# Fitting a minibinder to a TraR/DksA family regulator

How do you grip a surface where acidic and basic side chains sit beside exposed hydrophobic ones? A charge that suits one neighbor may repel the next, and covering a greasy patch can mean taking water away from a polar group. That is the problem posed by this TraR/DksA family transcriptional regulator from Actinomycetota.

The target sequence, possibly a single domain, is: MKKAAPVKKAAHAKKRLAVREDESPWTPAEIAAVRKELEADVQRLQEEIAITEQDIAELIADSGDGAGDDQADAGSKTFEREHEMSLANNARDMLHQTEHALARIDNRTYGMCEICGKPVGKLRLQAFPRATMCLSCKEIEERRAY

The 65-residue starting minibinder is: DLFDFLARSDFADQLAVAVERQGEAFRRARELLERLFSSPEFRRYFRGTQNYRDAERIYRVAKAQ

In silico complex, binder last:
Amino acid sequence: MKKAAPVKKAAHAKKRLAVREDESPWTPAEIAAVRKELEADVQRLQEEIAITEQDIAELIADSGDGAGDDQADAGSKTFEREHEMSLANNARDMLHQTEHALARIDNRTYGMCEICGKPVGKLRLQAFPRATMCLSCKEIEERRAY
Amino acid sequence: DLFDFLARSDFADQLAVAVERQGEAFRRARELLERLFSSPEFRRYFRGTQNYRDAERIYRVAKAQ
Repeated sequence: MKKAAPVKKAAHAKKRLAVREDESPWTPAEIAAVRKELEADVQRLQEEIAITEQDIAELIADSGDGAGDDQADAGSKTFEREHEMSLANNARDMLHQTEHALARIDNRTYGMCEICGKPVGKLRLQAFPRATMCLSCKEIEERRAY
Repeated sequence: DLFDFLARSDFADQLAVAVERQGEAFRRARELLERLFSSPEFRRYFRGTQNYRDAERIYRVAKAQ
């Protein structure tokens, strides 16, 4: 005889942030410190993007027109514009990474490798709080890039 | 090319990996960071950027080792 009655789910245990076996558990103070670092980084990145966008606007204004004839402009102005645009793109990428890390703290997946699920490591996260891959997965990714 | 590398969003992760690996990689990463923070060009182009903040954080962790 098969039972088809629903099984009542147990209350969910509070999920703890991932640590390596040789590491102590994340304390509330350590989690708060990481969150504070990431929140400060968001503010810094927003300021960096704003400054860089203003610098790009000034370079466009210094070209003196909207006619589109700046293709023959001095090489130094073209280089400066491309450099500033690269900085802005980099800052936007880092902002997205930083916001992703904050979301992972909120949904309690922070510190878990996104590829294999193993812990990234507290030393690694203290040095680079945006990290999403453990050392092994990072090494595999780097070999494939070559 | 150095500025292109330093402007990348993942340069800091590569240095953080070197710190985690220890040994020769750690020593080379620490030497690179010392040269970067001594460089007027690095400070001129990157001060106020997240790249600079990332490098500071990694260097602080590396010195604590």

All structures and binding changes here are computed, and none has been checked by measurement. Each variant is built on the best design so far, and its substitutions, always in the binder, are kept only if it beats that design.

## 1. Say we make A7I and T49N: gain, loss or no real change?

A predicted loss. Binder A7, in the first helix, makes a backbone hydrogen bond to the target's N90, whereas I7 finds no steady partner. Binder loop position 49 merely grazes the target either way, so the lost bond is the likelier cause.

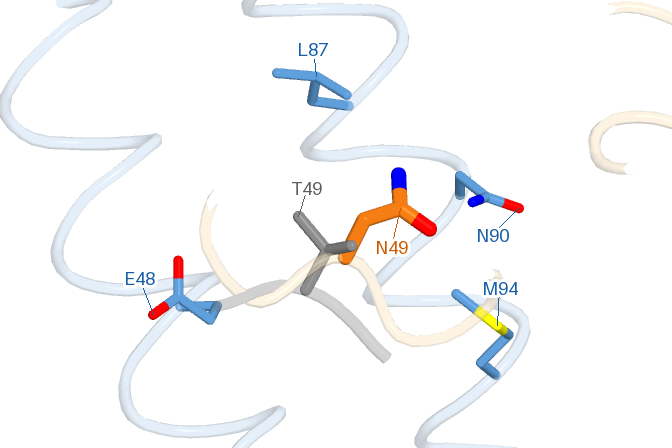
T49N near target E48, L87, N90 and M94, with the old side chain gray, the new one orange and target residues blue. Dashes in these pictures mark polar contacts in a single prediction; the text goes by what most predictions agree on, which may be fewer bonds.

## 2. Does the A7Y, E20D variant lose or gain affinity?

It gains predicted affinity, and both substitutions carry forward. Y7 keeps the backbone bond to target N90, rests against H83 and L87, and hydrogen-bonds to H83. Tyrosine's ring and hydroxyl plausibly suit this partly polar patch. In the second helix, the shorter D20 keeps its salt bridge to target R20 but lets go of R124. Neither substitution can claim the gain alone.

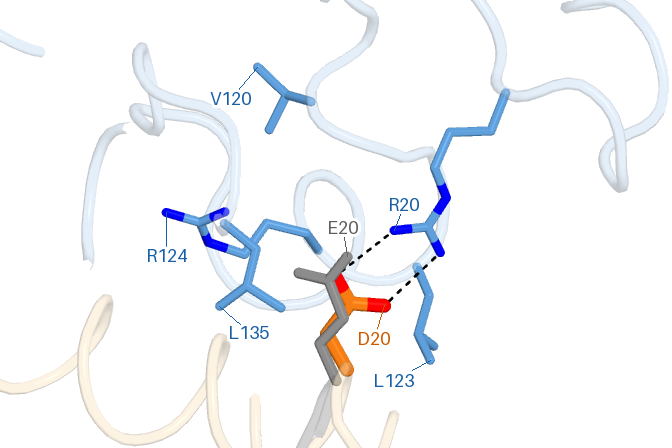
E20D beside target R20, L123 and R124.

## 3. Would Y7F with R53E mature affinity?

No, predicted affinity erodes. F7 still touches target H83 and L87 but loses the hydrogen bonds to H83 and N90. In the fifth helix, E53 gives up arginine's salt bridge to target E37, apparently without enough return from removing a positive charge beside target R44.

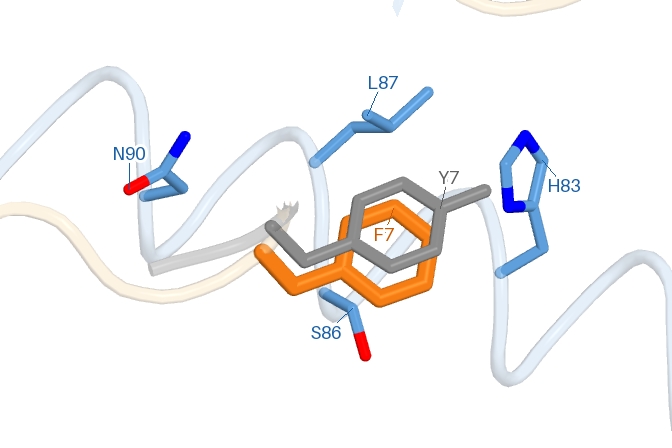
Y7F beside target H83, S86, L87 and N90.

## 4. Is the Y7N, D13F variant predicted to be the better binder?

No, it is predicted to be far worse. N7 holds no steady contact. Binder D13, in the second helix, forms salt bridges with target R124 and K138 while touching F128. Phenylalanine reaches the same residues but cannot pair with their charges, which probably compounds the damage.

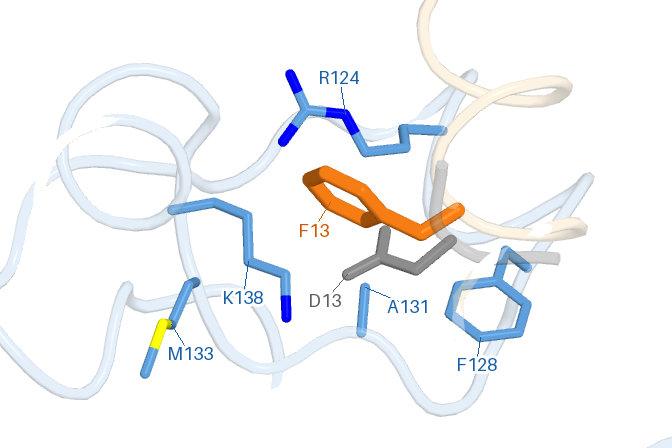
D13F among target R124, F128 and K138.

## 5. Are A16D and R60L a help, a hindrance or neither?

A hindrance, by prediction. D16 gains a salt bridge to target R124, while L60 loses arginine's bridge to target E37. Binder V17 and R21 also slip off target R124 and L135. The new ion pair may not repay these losses, or the cost of putting a charge near target F128.

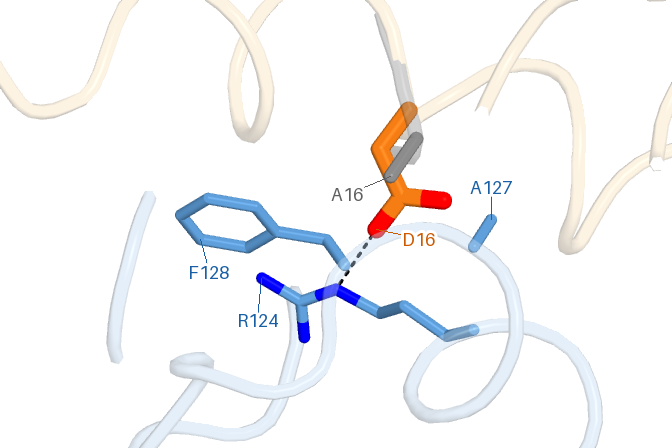
A16D beside target R124, A127 and F128.

## 6. Would Y7F with Q14A change how the binder holds on?

Yes, it is expected to bind more weakly. F7 lies against target H83, S86 and L87, again without tyrosine's hydrogen bonds. Binder position 14 hardly reaches the target before or after, so position 7 is the stronger suspect: a ring alone seems not to replace tyrosine.

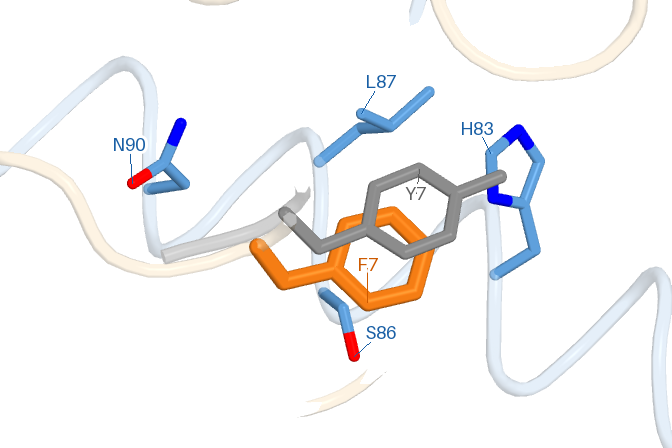
Y7F against target H83, S86 and L87.

## 7. Say we introduce Y7Q and D13W: gain, loss or no real change?

A large predicted loss. Q7 has no lasting contact. W13 spreads over target R124, F128, A131 and K138 but forfeits the salt bridges. As with phenylalanine, extra surface seems a poor trade for charge, although both variants also strip position 7 of its contacts.

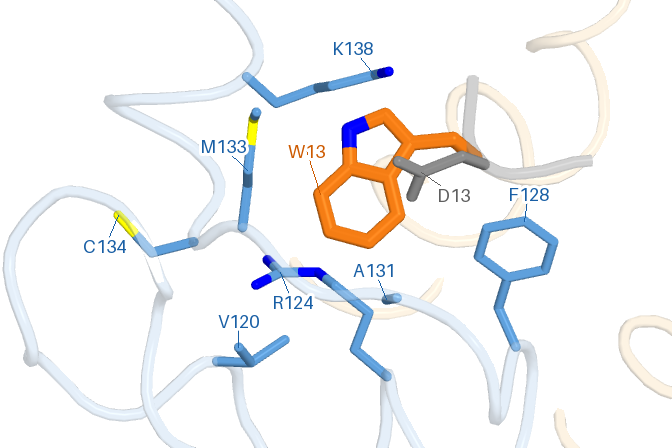
W13, from D13W, among target R124, F128, A131 and K138.

## 8. Does affinity rise or fall with R53Y and V61I?

Neither, in the prediction. Y53 replaces the salt bridge to target E37 with a hydrogen bond and still leans on target R44, now without charge repulsion. Farther along the helix, I61 keeps target Q126 and A127 but loses L123. These look like even trades, and neither is kept.

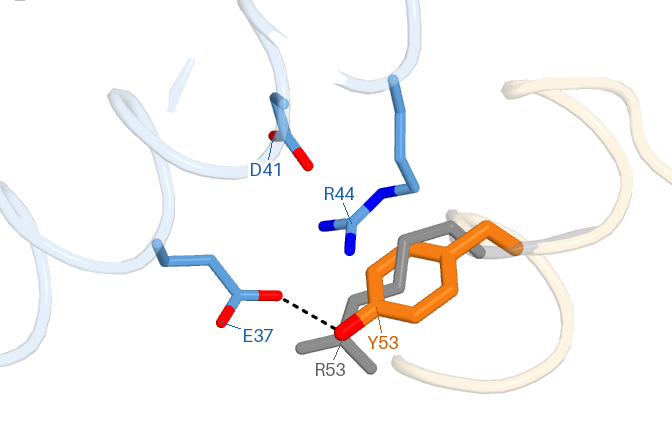
R53Y beside target E37, D41 and R44.

## 9. Would N51R with I58K mature affinity?

No, predicted affinity falls sharply, and the binder can no longer be placed with confidence. Binder N51 only brushed target N90 and M94, while I58 sat against A127. Burying lysine's charge there could be costly, but there are no reliable new contacts to test that idea.

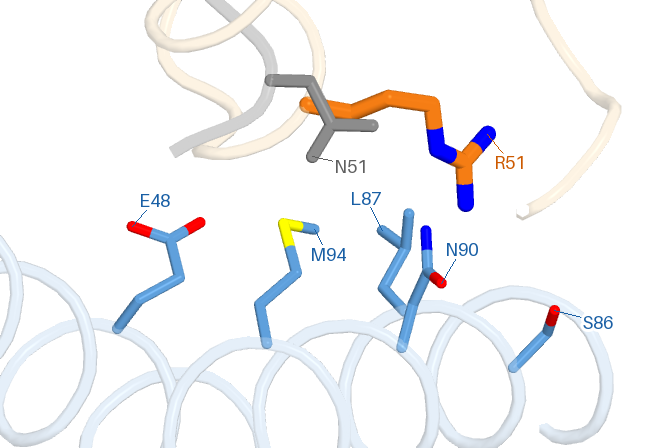
N51R near target E48, L87, N90 and M94.

## 10. Should the Y7E, R53E variant bind better?

No, it is predicted to be worse. E7 retains target L87 and the backbone bond to N90 but loses H83. E53 now forms a salt bridge with target R44 in place of E37. That attractive pairing is apparently too little to offset what is given up.

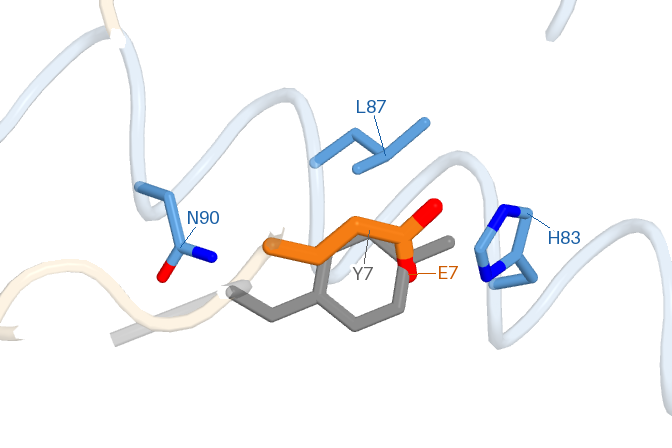
Y7E beside target H83, L87 and N90.

## 11. What is the verdict on D13E with R57A: help or hindrance?

Neither, really, as modelled. E13 preserves the salt bridges to target R124 and K138. A57 abandons arginine's bridges to target E37 and D41 and its contact with A127 and P129, but also escapes the like charges of target R44 and R130. Those effects may roughly cancel.

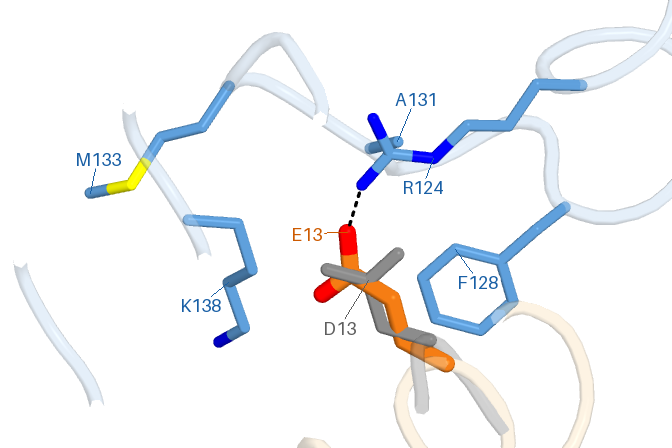
D13E among target R124, F128 and K138.

## 12. Would F26L with Y45L make any difference to binding?

Yes, binding is predicted to be stronger, and both substitutions carry forward. Binder L45, in the fourth helix, nestles against target F79 and H83 and makes a backbone hydrogen bond to H83, where Y45 had no steady contact. Leucine may fit this patch more easily, but Y45 made similar contacts in variants 8 and 11 without a gain. Position 26 has no steady contact either way, so any contribution is probably indirect.

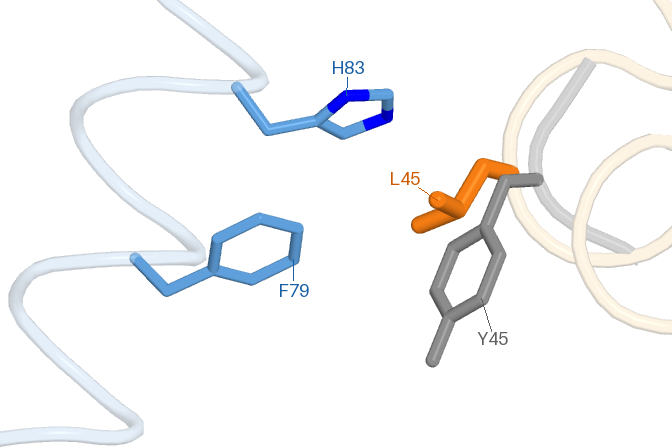
Y45L beside target F79 and H83.

## 13. Say we make Q50N and D54E: gain, loss or no real change?

A predicted loss. At the start of the fifth helix, the shorter N50 still touches target L45 and M94 but no longer reaches D41 or R44. E54 keeps aspartate's salt bridge to target R130 and its repulsion from D41. Lost reach at position 50 is a plausible explanation.

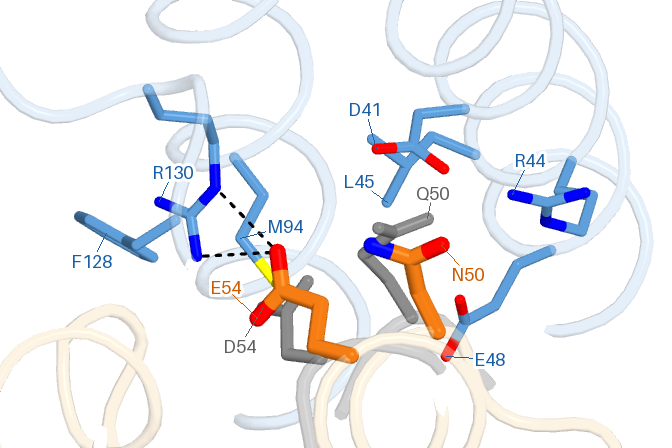
Q50N and D54E near target D41, R44, L45, M94 and R130.

## 14. Does the A16I, F46M variant lose or gain affinity?

It loses a great deal of predicted affinity. I16 adds target R124 to alanine's contacts with A127 and F128, but binder D13 loses its bridge to R124, perhaps through crowding. M46 gives up phenylalanine's contact with target L87, and binder Y7 loses its hydrogen bond to H83. Either substitution could be responsible.

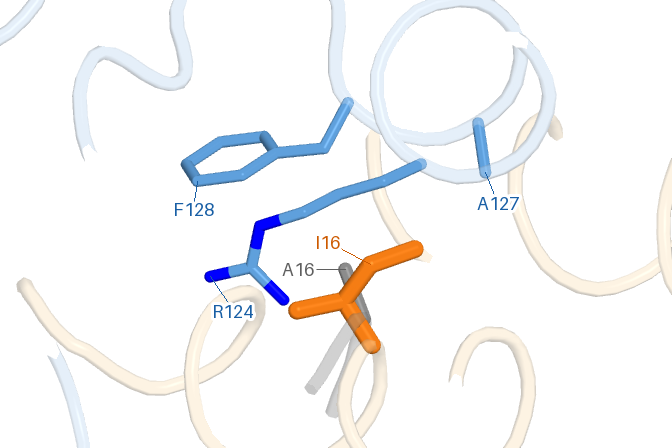
A16I beside target R124, A127 and F128.

## 15. Would Y7R with D13E mature affinity?

No, predicted affinity stays flat. R7 keeps the hydrogen bonds to target H83 and N90 despite losing the ring's packing, so position 7 need not be aromatic. E13 stays paired with target K138, though this time not with R124.

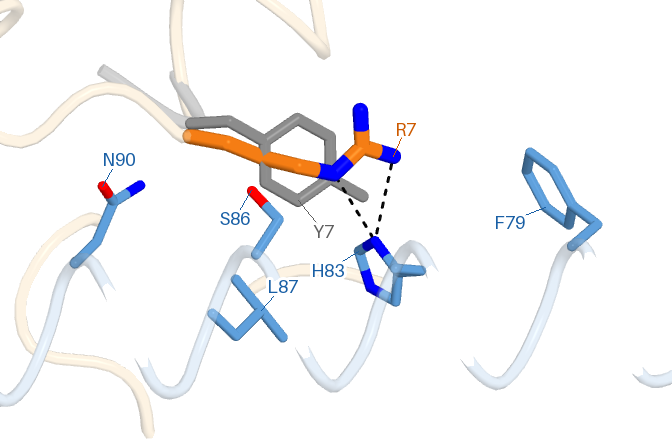
Y7R near target F79, H83, S86 and N90.

## 16. Is the R44K, D54Y variant predicted to be the better binder?

No, it is predicted to be far worse, and the binder shifts on the target. Binder position 44 has no steady contact before or after. Y54 trades the salt bridge to target R130 for contact with F128, while binder Y7 leaves H83 and S86. A bulky ring at position 54 may be what displaces the binder.

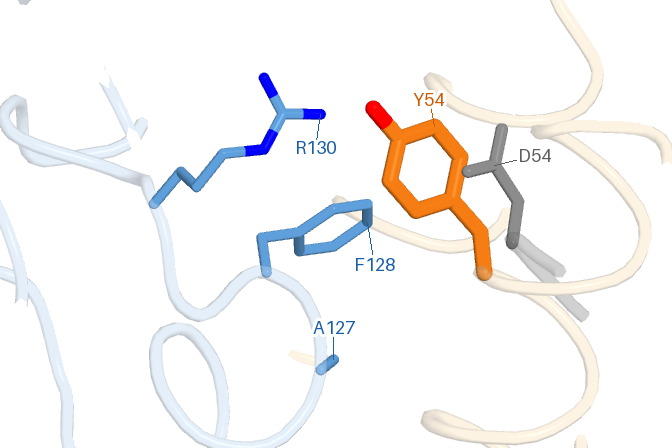
D54Y near target A127, F128 and R130, with the old binder laid onto the new pose.

## 17. Do Y7L and Q50I help, hinder or do neither?

Neither, by prediction. L7 touches only target N90. I50 loses the hydrogen bonds to target D41 and R44 but keeps its packing against D41, L45 and M94 and its backbone bond to E48. The contacts do not explain the tie, though better hydrophobic burial at position 50 might offset the losses.

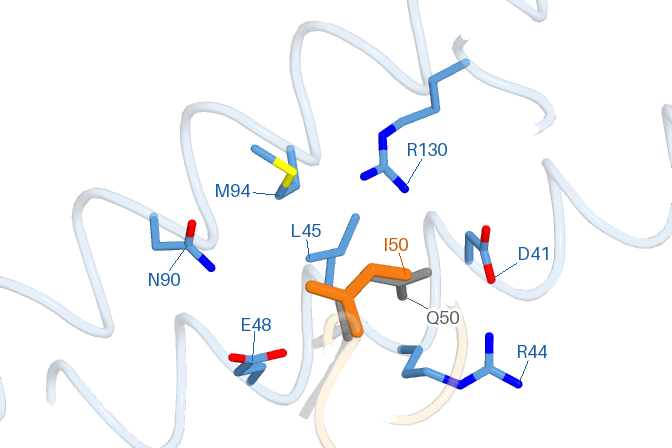
Q50I among target D41, R44, L45, E48 and M94.

## 18. Would Q50K with I58R alter binding?

Yes, it is predicted to be much weaker, with no trustworthy placement of the binder. Both substitutions put positive charge where neutral side chains met the target, at L45 and M94 for Q50 and at A127 for I58. The echo of I58K casts suspicion on position 58, without isolating it.

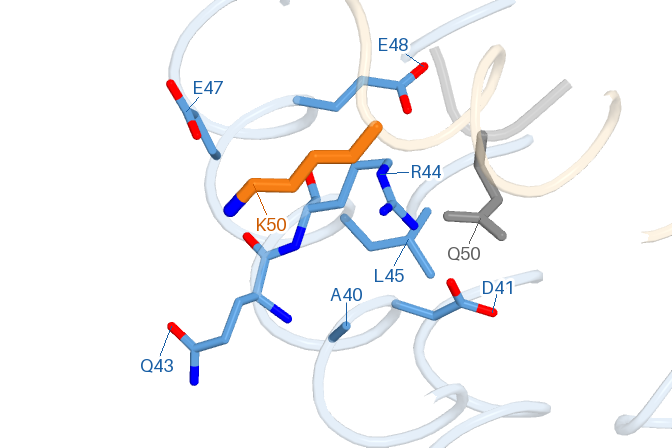
Q50K near target D41, R44, L45 and E48, with the variant laid onto the earlier design's pose.

## What this target wants

The best design overall is variant 12, carrying A7Y, E20D, F26L and Y45L. It is predicted to bind far better than the starting design, with a confidently modelled interface.

Its sequence is: DLFDFLYRSDFADQLAVAVDRQGEALRRARELLERLFSSPEFRRLFRGTQNYRDAERIYRVAKAQ

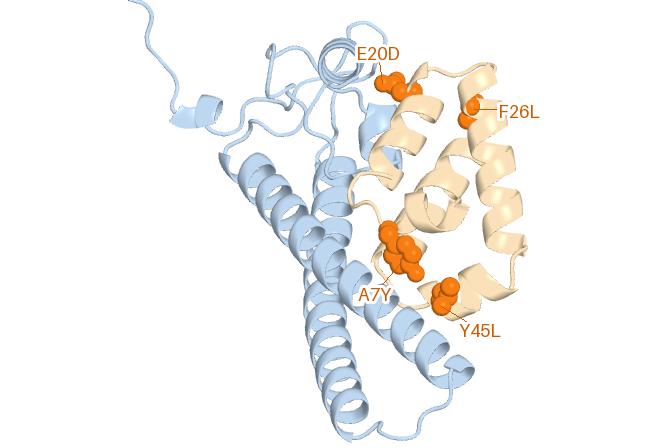
The final complex, with the target pale blue, the binder pale orange and side chains that differ from the start as orange spheres.

Substitutions were always made in pairs, so single-position lessons are inferences. Along the target's F79 to N90 stretch, the predictions favor tyrosine at binder position 7, leucine at 45 and phenylalanine at 46. Arginine and leucine at 7 hold level in their pairings, while the other replacements fall behind.

Facing the target's R20, R124 and K138, they favor acids at binder positions 13 and 20, with a small alanine at 16. In the fifth helix, they favor glutamine or perhaps isoleucine at 50 against target L45 and M94, aspartate at 54 for target R130, and hydrophobic isoleucine at 58 against target A127. Binder R57 looks more dispensable than its contacts suggest.

The predictions argue against aromatic rings at binder positions 13 and 54, glutamate at 53, larger side chains at 16 and positive charge at 58.